# Substitutions in an antibody Fv against thioredoxin

The target was thioredoxin from Candidatus Pelagibacterales.

Target sequence: MLIDFTDSDFETKVKNEEVSILQFSAAWCAPCKVLKPIMEKLSDEFKDKANFYYADIDEKAINSASAAAVRGVPTVVVYKKGLEVARKVGGLPEQQMRDFLKENL

Starting Fv, with its heavy (H:) and light (L:) chains each numbered sequentially: VH: QVQLVESGGVVVQPGGSLRLSCAASGFTFSESSMHWVRQAPGKGLEWVSLISYSGSVTHYSDSVKGRFTISRDNSKNSLYLQMNSLRTEDTALYYCAKPGADYFFPHVPAAWGQGTLVTVSS VL: QSVLTQPPSASGTPGQRVTISCSGSSAIIDAFGVNWYQHLPGTAPKLLIYSDDERPSGVPDRFSGSKSGTSASLAISGLQSEDEADYYCAASDSSRRLVFGGGTKLTVL

Predicted starting complex, target first:
């Protein structure tokens, strides 16, 4: 399940988690709409390995998108204890996204 | 085609109140953040306020914070600016604007209305 | 708080290259990038450049943007008489508050 991310969650959750996956997205973004169900499925598949978040750059994740220097959507960022270890810009097919996540757990 | 039409600008006394409206068409209003930007006579552009597409996030310039309230009604494709405790320095042409849909910079006005003039004088 | 500083005026002759500078703190310049607007009196502002150096569809390639450190620049090559206008830089801080520069009046001699 993708957790709805708010900027305060970075300090209270992401910084304390072994692995956090943030999908930065926007409501106007067609590739983001395609990616979201893929990430919902993968969040269930990897539920014991990472917490998955949906980060709306226009709403509750404004500051976190700025801090991550997100310049395009969708962008998937992998954090470990609040530190970025990898990112993927743009949408990917499910298998490529799965492979990306496996590489960074 | 994107169209933004502002209305409600009139002459008003200092200390008074006024509500501006912006009617939107030609795009999915409920998916777009919206801005108010103003230009006082002989001055440059000044950003006033931003509202997110659902209305859950609002931001204001320091010059209007506490006096102005941005709001929206997505069922009517309408943006509003409630202006209270008006001052002579609020005299300006008020534009509503939307960001472009093809890039992350949702805070950068890309499509603008023609503006509605607010004059605050005794 | 956040301020973007532009020269109040600039000038050039047709065919020349003119640059207009914009400076500010790293907090405003680096958050979401710098944007540029052309404003002709009696019309709505027109977006020329976004994200430091990107051009919207329909903007001629003789308009270009760049950024170095805490300074951004708009360059207009092959200056034309219709380029006479006010030019504004703009940027957002990390709280999504947009700031415009004071504007530069460009005169084409």

Every structure and binding effect you will meet here was computed, and none was measured.

## H:Y53G/L:R96L

We begin with H:Y53G/L:R96L, which was far inferior to the starting design by the score. In CDR-H2, H:Tyr53 had rested against the target's Ala27, Asp58 and Glu59 and hydrogen-bonded to Asp56. In CDR-L3, L:Arg96 had made a salt bridge with Asp58, bonded to the Ile57 backbone and leaned on Ile62. Glycine and leucine cannot supply those polar side-chain bonds, which may explain why no reliable pose emerged. The starting design remained the parent sequence.

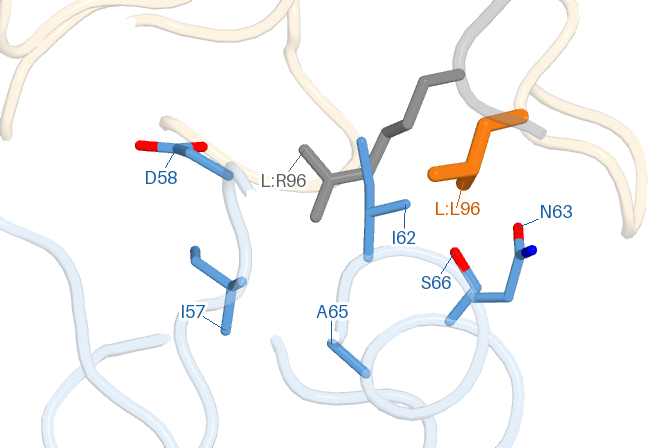
L:R96L near target Ile57, Asp58 and Ile62, with the old side chain gray, the new one orange and target residues blue. Each close-up shows one of several predicted models, with close polar atoms joined by dashes; a bond that most other predictions lack is treated as absent in the text.

## H:S52I/H:Y53N/H:F104W

This variant heavily underperformed the parent sequence in silico. H:Ser52 had hydrogen-bonded to Glu59, which isoleucine's side chain cannot do, and asparagine offered much less surface than H:Tyr53. Tryptophan enlarged the CDR-H3 ring that had lain against Gly72. With the pose uncertain, we could not apportion the blame.

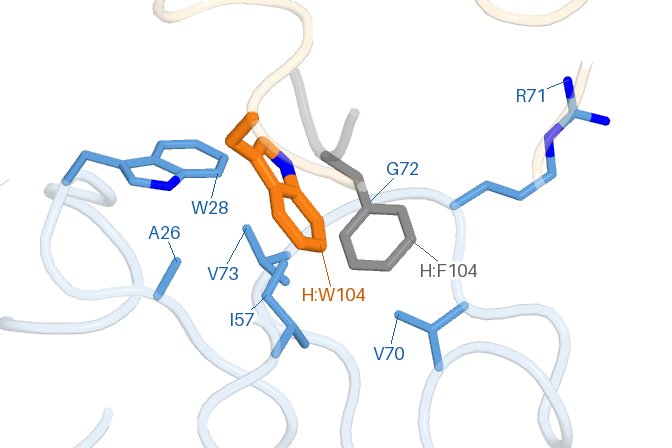
H:F104W near target Trp28, Arg71 and Gly72, with the variant laid onto the earlier design's pose.

## H:S56F/H:H59G/L:A31S

These substitutions left the design about level by the score. H:Phe56 traded serine's hydrogen bond to Glu59 for contact with Glu59 and Lys60, perhaps an even exchange, while H:Ser52 lost its packing against Glu59. H:Gly59 gave up histidine's faint touch on Ile62, and L:Ser31 grazed Arg71 where alanine had grazed Ser66. The parent sequence stayed.

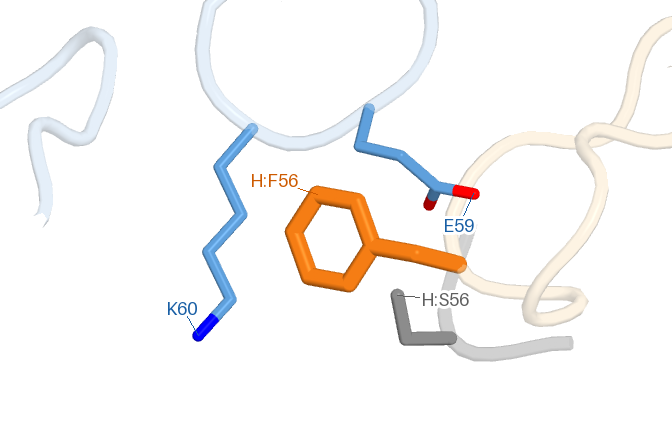
H:S56F beside target Glu59 and Lys60.

## H:S52A/H:S54H/H:Y103F

This combination was predicted to destabilize the complex relative to the parent sequence, and its pose was unresolved. Notice that both serines had hydrogen-bonded to Glu59, a loop residue of the target. A small hydroxyl suits a carboxylate at close range, so losing two was plausibly costly. H:Tyr103 had only brushed Trp28.

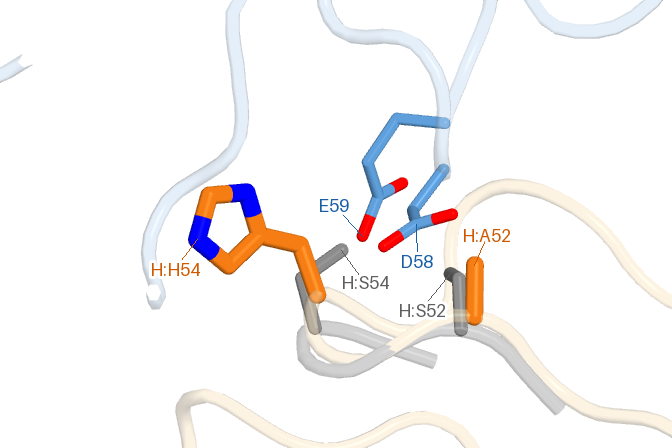
H:S52A/H:S54H beside target Asp58 and Glu59.

## H:S52N/H:S56T/H:A101S

Here the variant underperformed by a wide margin in silico, with no dependable pose. Asparagine and threonine can both donate hydrogen bonds, as the serines had to Glu59, but one is longer and the other branched. Geometry may therefore have mattered as much as polarity. H:Ala101, in CDR-H3, had made only glancing contact with Trp28.

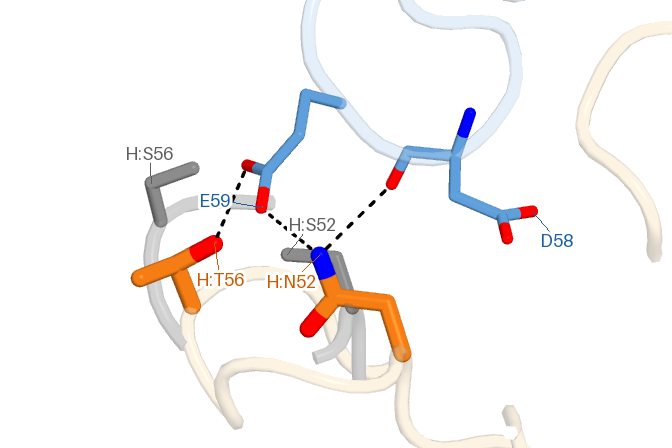
H:S52N/H:S56T next to target Asp58 and Glu59.

## H:S52G/H:S54R

This pair was far inferior to the parent sequence by the score. You might expect arginine to suit the acidic Glu59, but the model could not place the variant with confidence. Two short hydroxyl donors to that carboxylate had gone, and a long, flexible side chain was perhaps a poor replacement so close in.

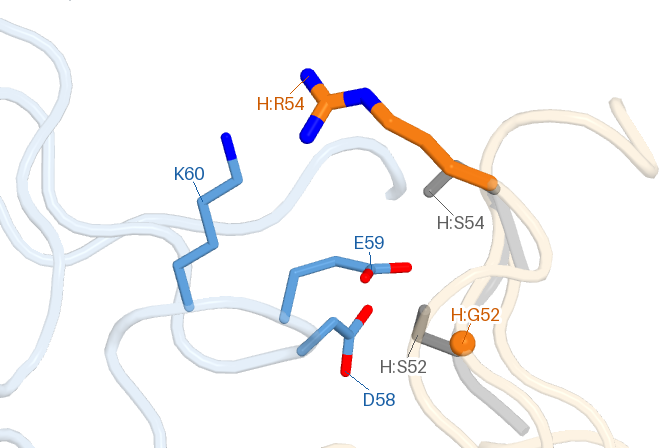
H:S52G/H:S54R with target Asp58, Glu59 and Lys60.

## H:Y53E/H:Y103E

Turning both tyrosines into glutamates was predicted to destabilize the complex severely, and no trustworthy pose was found. Remember that H:Tyr53 had sat among Asp56, Asp58 and Glu59. Glutamate there would remove the ring and probably be repelled by those acids. The other substitution put charge where tyrosine had skimmed Trp28.

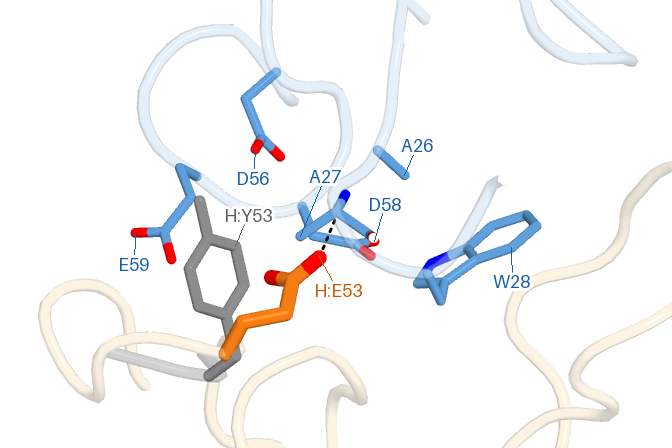
H:Y53E among target Ala27, Asp56, Asp58 and Glu59.

## H:E31F/H:A101L/L:A31T

This variant fell far below the parent sequence by the score, without a settled pose. H:Glu31, in CDR-H1, had lain against Ala27 and formed a salt bridge with Lys33 on a target helix. Phenylalanine cannot pair with that charge. The two alanines had scarcely reached Trp28 and Ser66, respectively, though their bulkier replacements may also have contributed.

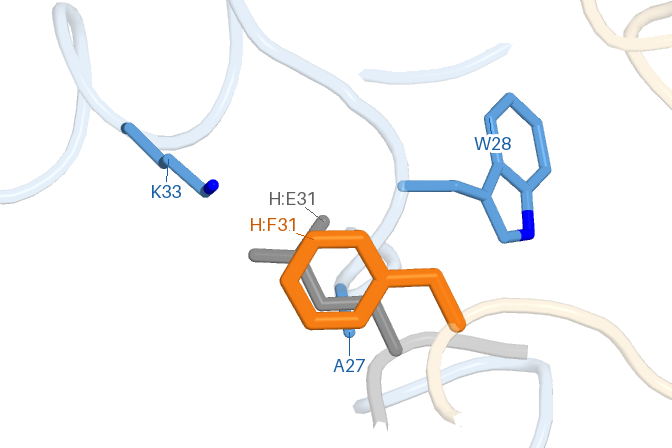
H:E31F near target Ala27, Trp28 and Lys33.

## H:S52L/H:F104T

In silico, H:S52L/H:F104T underperformed badly, and its placement was unclear. Leucine put a hydrocarbon where H:Ser52 had bonded to Glu59, and threonine removed the ring next to Gly72. Every variant so far that replaced H:Ser52 had lost ground, which pointed toward that hydroxyl without isolating it.

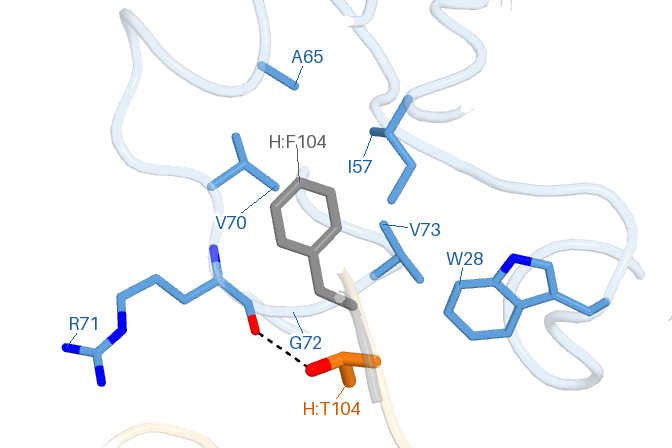
H:F104T near target Trp28, Arg71 and Gly72.

## H:F104S/L:F32Y/L:R96G

These substitutions were predicted to destabilize the complex greatly. Serine removed the ring beside Gly72, and tyrosine added a hydroxyl to the CDR-L1 ring beside Ser66. Glycine stripped away the arginine that had engaged Ile57, Asp58 and Ile62. That seemed the largest chemical loss, although no firm pose was available to confirm it.

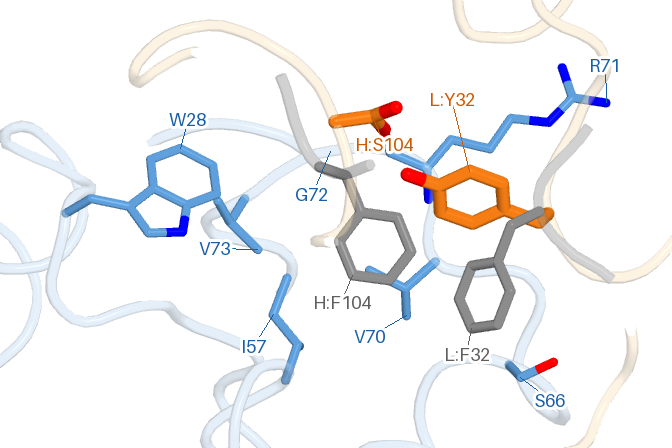
H:F104S/L:F32Y with target Ser66, Arg71 and Gly72.

## H:S52D/L:F32H/L:D52S

By the score, this variant was far inferior, again with an indeterminate pose. Aspartate at H:52 would face Glu59 with a like charge instead of a hydrogen-bond donor. Histidine made the ring beside Ser66 smaller and more polar, and serine removed the CDR-L2 charge that had paired with Arg71. Any of these could have contributed.

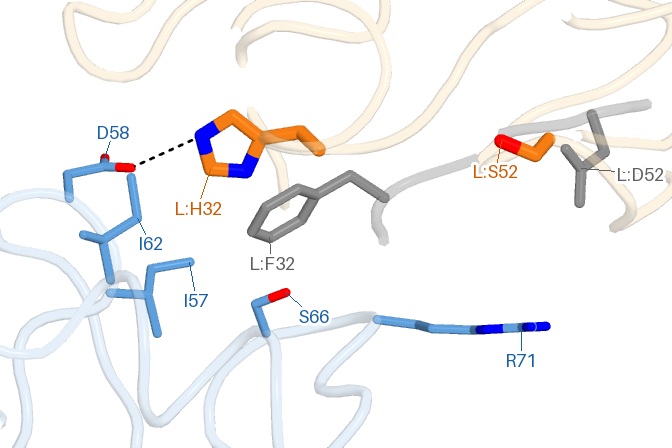
L:F32H/L:D52S near target Ser66 and Arg71.

## H:E31W/H:S56T

This pair strongly underperformed in silico and gave no credible pose, so the parent sequence was still the starting design. Tryptophan, like phenylalanine earlier, could not keep the salt bridge to Lys33. Threonine added a branch where H:Ser56 had bonded to Glu59. The lost charge was a reasonable suspect, but threonine had also appeared in an earlier large loss.

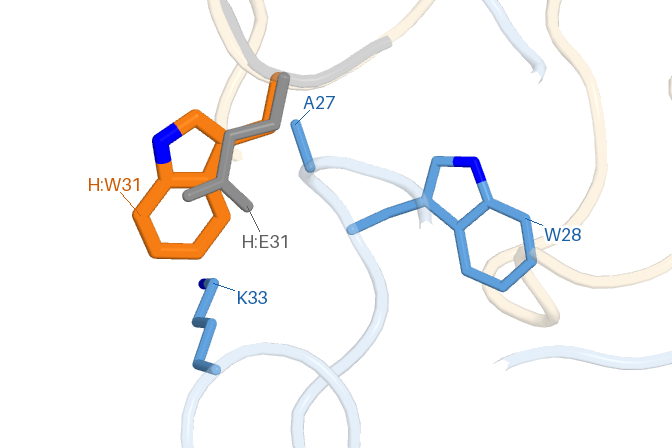
H:E31W near target Ala27, Trp28 and Lys33, with the variant laid onto the earlier design's pose.

## H:S54G/H:Y103F/H:F104S

This variant was superior by the score and became the parent sequence. H:Gly54 lost serine's side-chain bond to Glu59 but kept the backbone one. H:Phe103 still only brushed Trp28, and H:Ser104 had no persistent contact where phenylalanine had met Gly72.

Now look at the neighbors. H:Tyr53 gained a hydrogen bond to the Ala27 backbone and contact with Trp28, and the H:Ser56 backbone bonded to Glu59. Meanwhile, H:Ser52 lost its packing against Glu59, L:Phe32 left Ser66, and the salt bridge from L:Asp52 to Arg71 disappeared. Perhaps the smaller residues let the binder settle in favor of CDR-H2. Both CDR-H3 substitutions had appeared in losing variants, a reminder that a combination's result need not hold for each member.

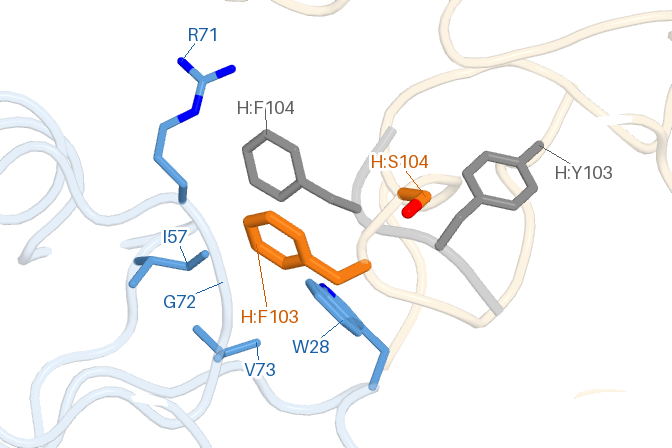
H:Y103F/H:F104S near target Trp28, Arg71 and Gly72, with the old binder laid onto the new pose.

## H:G55A/H:V57N

These CDR-H2 substitutions were predicted to stabilize the complex greatly over the new parent sequence. H:Val57 had simply rested against Glu59 and Ile62. Asparagine kept the Ile62 contact and hydrogen-bonded to the backbone of Asp58 and Glu59, a natural role for an amide beside a loop. H:Ala55, like glycine, hardly reached Glu59, while H:Ser56 gained packing against it. The new bonds were the likeliest explanation, though alanine may have helped by stiffening the binder's loop. Both were carried forward.

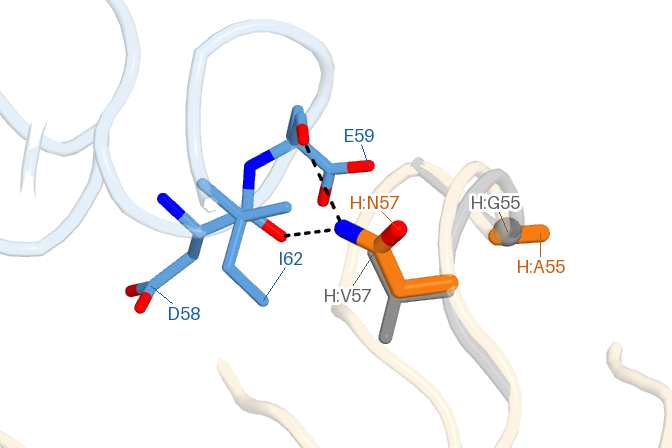
H:G55A/H:V57N beside target Asp58, Glu59 and Ile62.

## H:N57D/H:F105W

Against that updated parent sequence, this variant was far inferior by the score and was dropped. H:Asp57 still met Ile62, but the bonds to the target backbone vanished. Aspartate has nearly asparagine's shape, yet lacks its donor group and brings negative charge toward two acids. In CDR-H3, H:Trp105 failed to keep phenylalanine's contact with Ile57, and H:Ser56 also lost its packing against Glu59. Either substitution could have driven the decline.

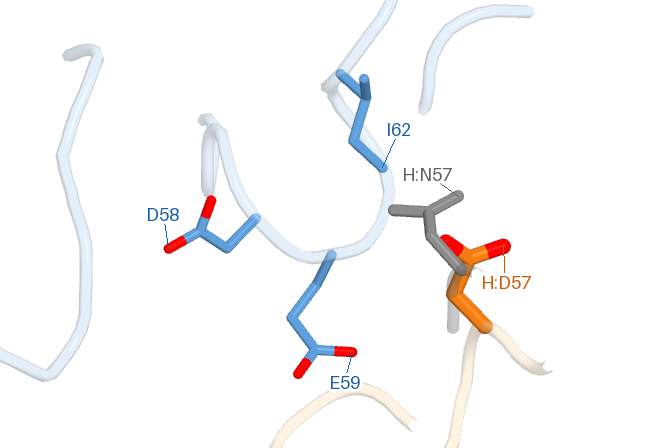
H:N57D beside target Asp58, Glu59 and Ile62.

## The resulting design

The best design carried H:S54G/H:G55A/H:V57N/H:Y103F/H:F104S. It far outperformed the starting design in silico, with a confidently predicted interface.

Its sequence: VH: QVQLVESGGVVVQPGGSLRLSCAASGFTFSESSMHWVRQAPGKGLEWVSLISYGASNTHYSDSVKGRFTISRDNSKNSLYLQMNSLRTEDTALYYCAKPGADFSFPHVPAAWGQGTLVTVSS VL: QSVLTQPPSASGTPGQRVTISCSGSSAIIDAFGVNWYQHLPGTAPKLLIYSDDERPSGVPDRFSGSKSGTSASLAISGLQSEDEADYYCAASDSSRRLVFGGGTKLTVL

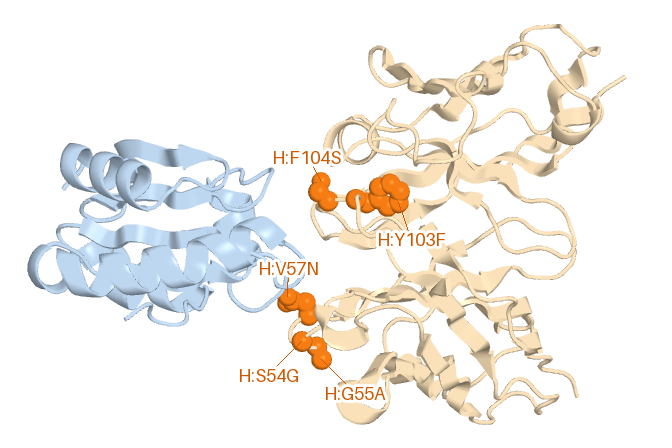
The whole final complex, with the target pale blue, the binder pale orange and side chains that differ from the start as orange spheres.

## What this target wants

So what should you take away? The predictions favored a binder centered on the target's acidic stretch from Asp56 to Glu59. Small residues surrounded Glu59, with hydroxyls from H:Ser52 and H:Ser56 and a backbone bond from H:Gly54. H:Tyr53 provided a broad ring with a hydrogen-bonding tip, spanning Ala27, Trp28 and the acids. A neutral amide at H:57 suited the target's loop backbone.

Around that core, the favored design kept a positive L:Arg96 for Asp58, a negative H:Glu31 for Lys33 and a hydrophobic H:Phe105 for Ile57. The original contacts with Ser66, Arg71 and Gly72 appeared dispensable.

The predictions argued against acids at H:52, H:53 or H:57, bulk at H:52 or H:54, and giving up the tyrosine at H:53 or the charge at H:31 or L:96. Every variant combined substitutions, so each of these preferences remains an inference.